# Mutating an antibody against a peptidylprolyl isomerase

A tryptophan closed the target sequence, and the starting antibody surrounded it with residues from both chains. The target was a peptidylprolyl isomerase from Paramormyrops kingsleyae, possibly just one domain, and the binder was an antibody Fv. Every structure and binding effect described here was computed, and none was measured at the bench.

Target sequence: DTVVLQDLALGEGRGVERGDSLEVSYTGYLLQNHVFDSTHGRGKPLRLRLGAGKAVKGLEEGILGLQKGGRRLLVVPPCLGYGSQGIPNLVPANSTLIFETSIGLESTSISILHFIHLLDAFIQSILW

Starting design: VH: EVQLVQSGAEVKKPGESLKISCKGSGYNFPKLPVGWVRQMPGKGLEWMGIIKALFNLIRYSPSFQGQVTISADKSISTAYLQWSSLKASDTAMYYCARTTSNPTTLALWGRGTLVTVSS VL: QSVLTQPPSVSGAPGQRVTISCTGSSSNIGGGNEVHWYQQLPGTAPKLLIYGNNKRPSGVPDRFSGSKSGTSASLAITGLQAEDEADYYCQSNDDNYLPDLVFGTGTKVTVL

The prefixes H: and L: mark the heavy and light chains, and target residues have no prefix. Numbering is sequential along each chain. Each variant was compared with the parent sequence, the best design up to that point.

At the start, W128 lay against H:P33, H:I50, H:K52, H:L57, H:R59, H:P103 and L:P99. The CDR-H2 loop also set H:F55 against a largely nonpolar patch formed by V4, V75, P77, T96 and L127. CDR-L3 reached the helical residues A121 and Q124, while framework residue H:K74 formed a salt bridge with D1.

## Variant 1: H:L57F + L:Y97E

H:L57, which touched L127 and W128 from CDR-H2, became phenylalanine, and L:Y97, which touched A121 from CDR-L3, became glutamate. The variant was predicted to bind far worse and was dropped. It could not be placed reliably on the target, so crowding by the new ring and loss of the tyrosine's surface were only possible explanations.

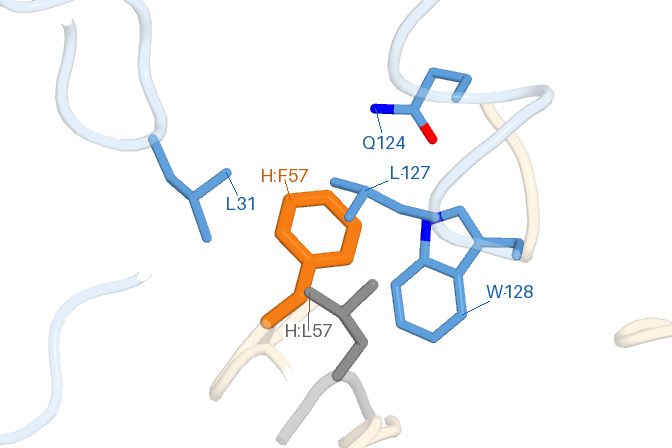
H:L57F, with the old side chain in gray, the new one in orange, and target residues L31, Q124, L127 and W128 in blue. Each close-up shows one of several predicted models, with close polar atoms joined by dashes; only those that persist from model to model count as bonds in the text.

## Variant 2: H:L54Y + H:L57I

In CDR-H2, tyrosine replaced H:L54 against D1 and P77, and isoleucine replaced H:L57 against L127 and W128. The predicted effect was positive, and both mutations entered the parent sequence.

Both positions kept their partners, and H:Y54 added a hydrogen bond to the T2 backbone, something a leucine side chain cannot do. H:N56 gained a hydrogen bond to the N94 backbone, while H:F55 lost touch with V4. The new bonds plausibly helped, though neither mutation could be credited alone.

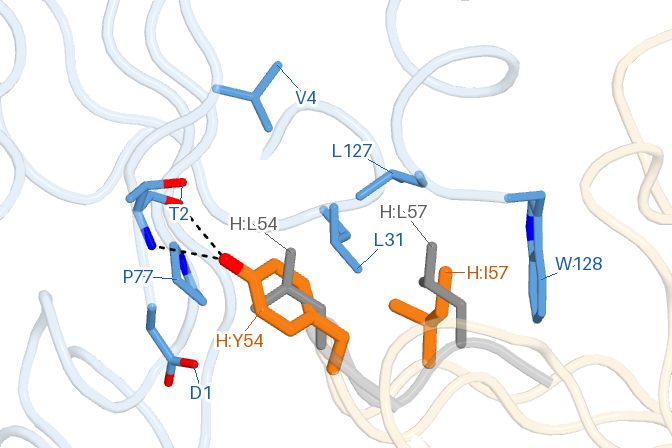
H:L54Y + H:L57I with D1, T2, P77, L127 and W128.

## Variant 3: H:I50V + H:K52V

Two CDR-H2 residues became valine: H:I50, which rested against W128, and H:K52, which touched L127 and W128 and hydrogen-bonded to the L127 backbone. By the model, binding was much less likely, so the parent sequence stood. No trustworthy complex emerged, but valine lacks lysine's amino group, and two shorter side chains may have left W128 poorly enclosed.

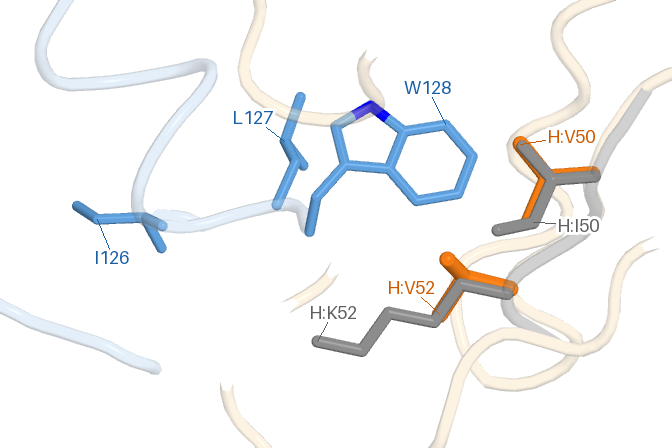
H:I50V + H:K52V laid onto the parent's pose, with I126, L127 and W128.

## Variant 4: H:F55L + L:Y97D

Leucine replaced H:F55, which met V75, P77, T96 and L127, and aspartate replaced L:Y97, then touching A121 and Q124. The pair was expected to hurt greatly and was discarded. The binding geometry was uncertain, although removing two aromatic rings probably cost packing surface.

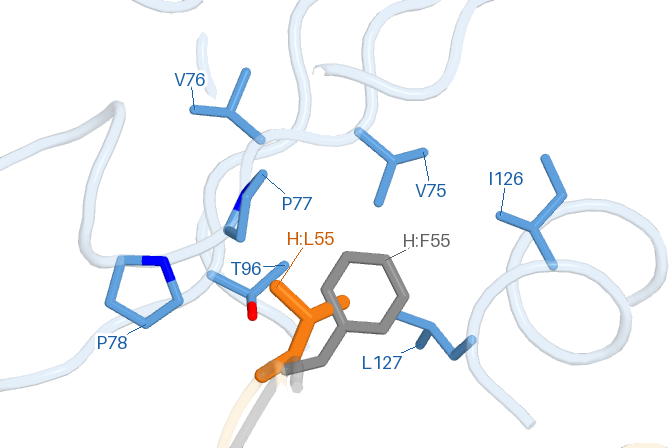
H:F55L overlaid on the parent's pose, near V75, P77, T96 and L127.

## Variant 5: H:K52T + H:I58V

Threonine took the place of H:K52 beside L127 and W128, and valine replaced H:I58, a CDR-H2 residue that only grazed W128. Predicted binding fell sharply, and neither mutation was kept. The model found no dependable arrangement. Threonine can donate a hydrogen bond, but it may have been too short to reach the L127 backbone.

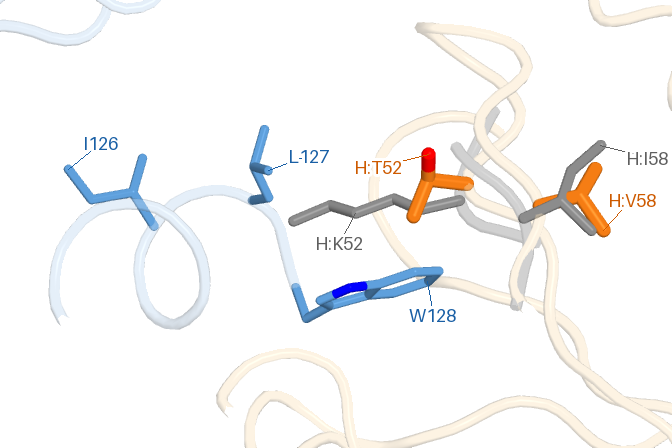
H:K52T + H:I58V laid onto the parent's pose, beside I126, L127 and W128.

## Variant 6: H:Y54Q + H:F55M

H:Y54, in contact with D1, T2 and P77, became glutamine, while H:F55 on the nonpolar patch became methionine. The predicted effect was strongly negative, leaving the parent sequence unchanged. New contacts could not be assigned. Perhaps two flexible side chains were poor substitutes for broad, rigid rings.

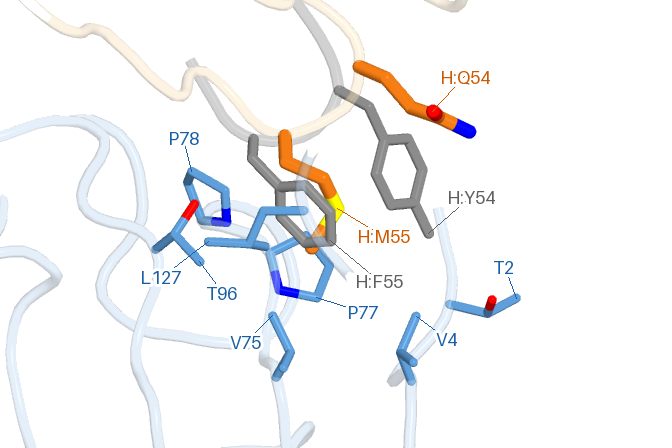
H:Y54Q + H:F55M with T2, V75, P77, T96 and L127.

## Variant 7: H:I51A + H:I58R

H:I51 and H:I58, CDR-H2 residues with only marginal contact to W128, became alanine and arginine. This variant was predicted to bind better and became the parent sequence. The new side chains were just as marginal, so the contacts did not explain the gain. A change in loop shape or charge was conceivable.

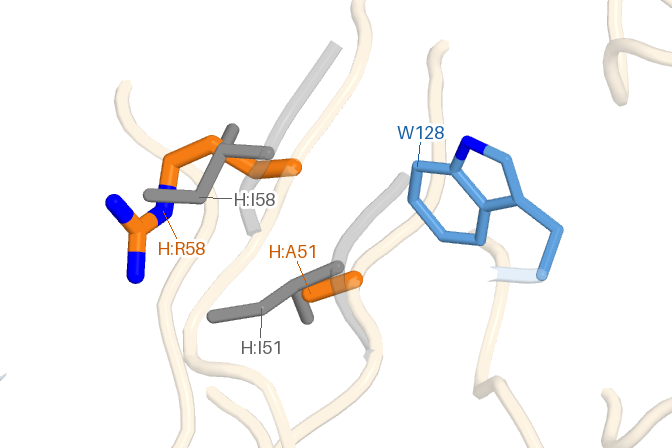
H:I51A + H:I58R with W128.

## Variant 8: H:F55W + L:Y97K

Tryptophan replaced H:F55 against V75, P77, T96 and L127, and lysine replaced L:Y97 against A121. The model rated this variant much less likely to bind, and it was set aside. Without a credible bound structure, either the larger ring or the exchange of tyrosine for a charged side chain could have been responsible.

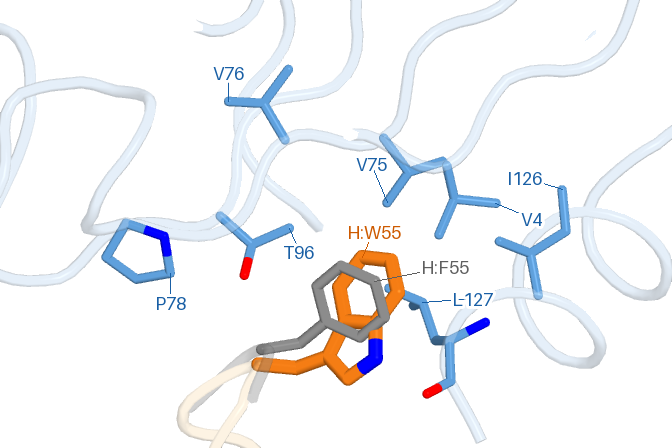
H:F55W overlaid on the parent's pose, with V4, V75, V76, T96 and L127.

## Variant 9: H:I57L + H:R58E

H:I57, next to L127 and W128, returned to leucine, and H:R58, at the fringe of W128, became glutamate. Together they were expected to hurt badly and were not retained. The variant's placement was unresolved. Since leucine had fitted in the starting design, the charge reversal was the likelier cause.

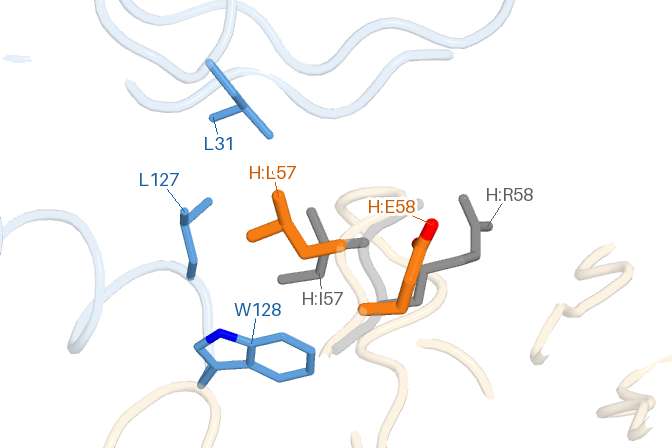
H:I57L + H:R58E laid onto the parent's pose, near L31, L127 and W128.

## Variant 10: H:R59P + L:L98W

Proline replaced H:R59, which flanked W128 from CDR-H2, and tryptophan replaced L:L98, which met Q124 from CDR-L3. Much worse binding was predicted, so the parent sequence remained. No reliable contacts could be read. Proline may have distorted the backbone while removing support for W128, or the new tryptophan may have crowded Q124.

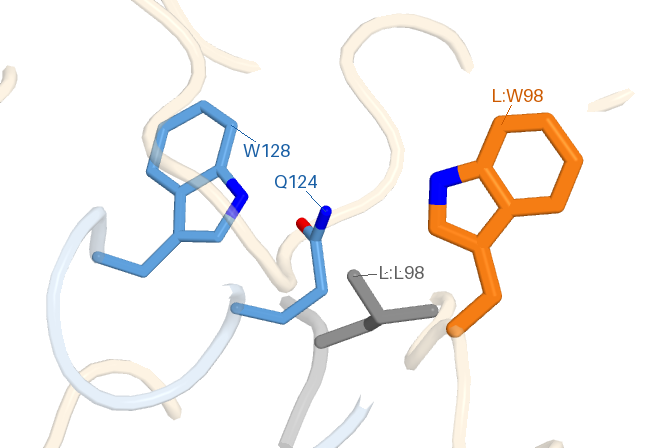
L:L98W overlaid on the parent's pose, with Q124 and W128.

## Variant 11: H:K52F + L:P99M

H:K52, then hydrogen-bonded to the backbones of both L127 and W128, became phenylalanine, and L:P99, against W128 in CDR-L3, became methionine. The predicted effect was large and negative, and the pair was dropped. The complex was too uncertain to interpret, but this replacement, like valine and threonine before it, removed a charged amino group that probably suited the target's chain end.

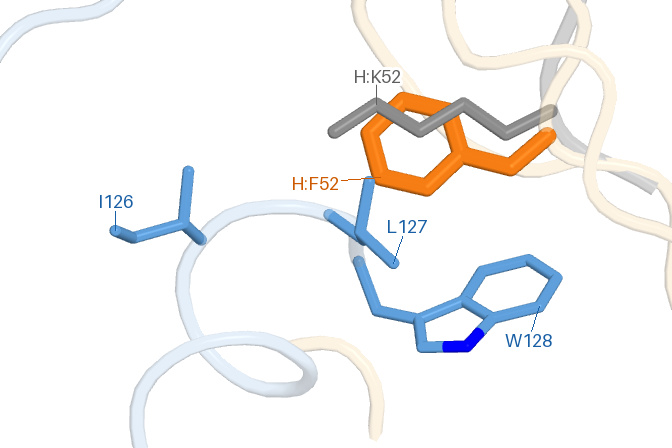
H:K52F laid onto the parent's pose, with I126, L127 and W128.

## Variant 12: H:I57M + H:R59I

Methionine replaced H:I57 beside L127 and W128, and isoleucine replaced H:R59 beside W128. By the model, the variant was far less likely to bind, and it went no further. It had no well-defined binding mode. Both replacements were nonpolar, suggesting that hydrophobicity alone was insufficient around W128.

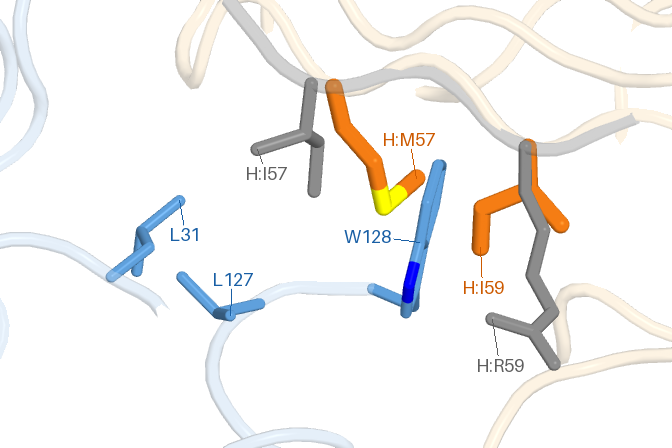
H:I57M + H:R59I with L31, L127 and W128.

## Variant 13: H:F55W + L:D94E

H:F55 on the nonpolar patch again became tryptophan, this time alongside glutamate in place of L:D94, a CDR-L3 residue without lasting target contact. The mutations were expected to help, and both joined the parent sequence.

H:W55 kept the contacts with V75, P77, T96 and L127, as well as the hydrogen bond from its own backbone to T96. It also reached V4 and V76 and hydrogen-bonded to the L127 backbone. The larger indole ring, with its NH donor, was the likely source of the gain, although L:D94E was not tested separately. In hindsight, L:Y97K became the main suspect in variant 8.

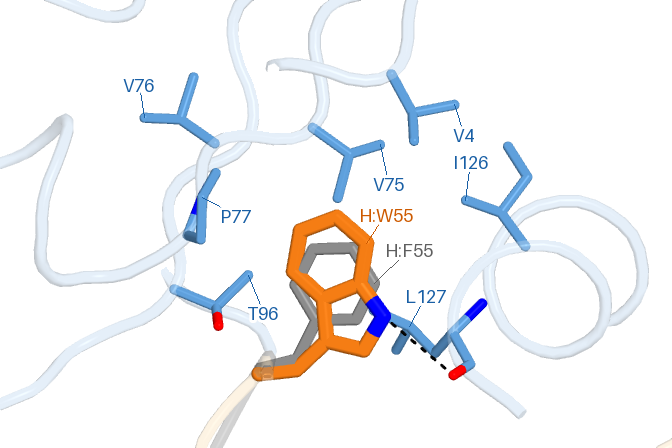
H:F55W with V4, V75, V76, P77, T96 and L127.

## Variant 14: H:W55F + H:R58I

H:W55, spanning the patch, reverted to phenylalanine, and H:R58, skimming W128, reverted to isoleucine. The variant was predicted to bind much worse, so neither reversion was adopted.

H:F55 still sat on the patch but lost V4, V76 and the hydrogen bond to L127, which supported the case for tryptophan. H:I58 was as peripheral as arginine had been, though losing the positive charge may also have mattered.

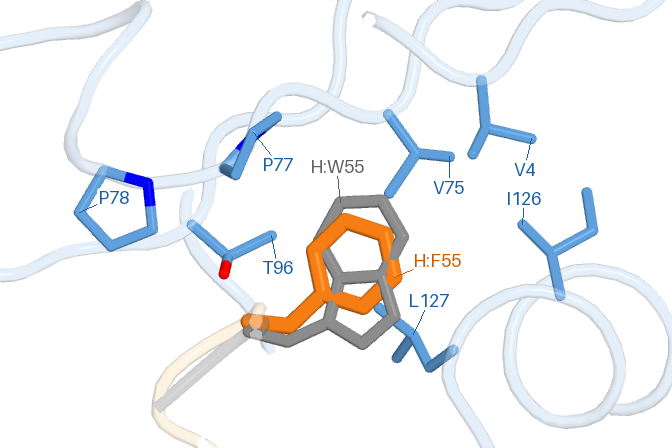
H:W55F with V4, V75, P77, T96 and L127.

## Variant 15: H:W55I + H:I57T

Isoleucine replaced H:W55 on the patch, and threonine replaced H:I57 against L127 and W128. A strongly negative effect was predicted, and the parent sequence was retained. The model could not settle on a placement. Isoleucine lacks the indole's breadth and donor, and threonine may have put a hydroxyl into nonpolar surroundings.

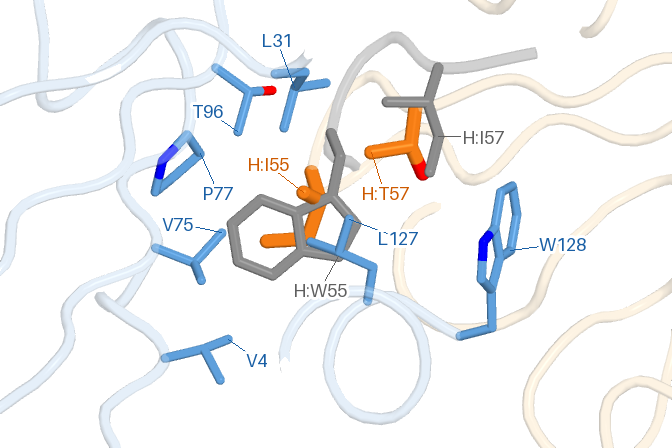
H:W55I + H:I57T with V4, V75, P77, T96, L127 and W128.

## Variant 16: H:N56D + H:I57R

H:N56, hydrogen-bonded to the N94 backbone, became aspartate, and H:I57, against L127 and W128, became arginine. These mutations were expected to hurt severely and were discarded. No convincing complex was obtained. Aspartate lacks asparagine's side-chain donor, and arginine's charge may have been hard to accommodate beside L127.

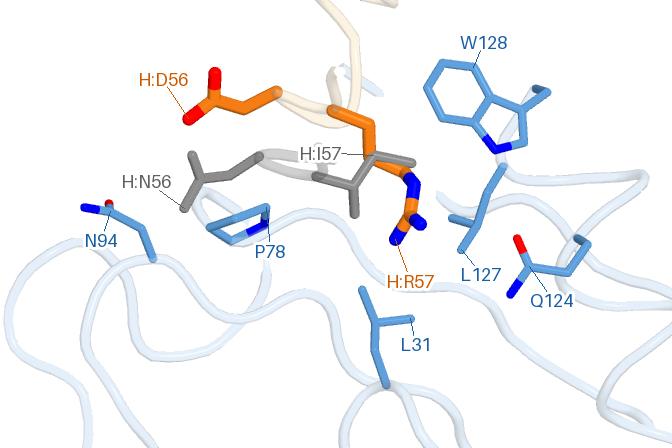
H:N56D + H:I57R with L31, N94, L127 and W128.

## The resulting design

The best design was variant 13, carrying H:I51A + H:L54Y + H:F55W + H:L57I + H:I58R + L:D94E. It was predicted to bind far better than the starting design, and its interface was modelled with confidence.

Final design: VH: EVQLVQSGAEVKKPGESLKISCKGSGYNFPKLPVGWVRQMPGKGLEWMGIAKAYWNIRRYSPSFQGQVTISADKSISTAYLQWSSLKASDTAMYYCARTTSNPTTLALWGRGTLVTVSS VL: QSVLTQPPSVSGAPGQRVTISCTGSSSNIGGGNEVHWYQQLPGTAPKLLIYGNNKRPSGVPDRFSGSKSGTSASLAITGLQAEDEADYYCQSNEDNYLPDLVFGTGTKVTVL

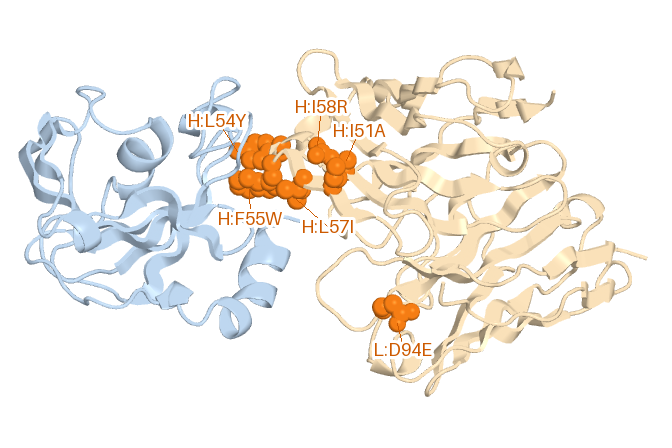
The whole final complex, with the target in pale blue, the binder in pale orange and the side chains that differ from the start as orange spheres.

## What this target wants from a binder

The predictions favored an interface carried mainly by CDR-H2. H:W55 supplied a broad ring for the nonpolar patch, with aromatic H:Y54 beside it against P77. Both also hydrogen-bonded to the target backbone, as did the long, charged H:K52 and the amide H:N56.

Around W128, they favored keeping the enclosure of H:P33, H:I50, H:K52, H:I57, H:R59, H:P103 and L:P99, with a branched aliphatic side chain at heavy position 57. At the edges, L:Y97 and L:L98 covered A121 and Q124, and H:K74 paired with D1. H:A51 and H:R58 were favored together for reasons the contacts did not reveal.

The predictions argued against replacing H:K52 or H:R59, removing the ring at heavy position 55, putting an acid at heavy position 58, or putting either charge at light position 97. Because every variant carried two mutations, each of these single-position lessons remains an inference.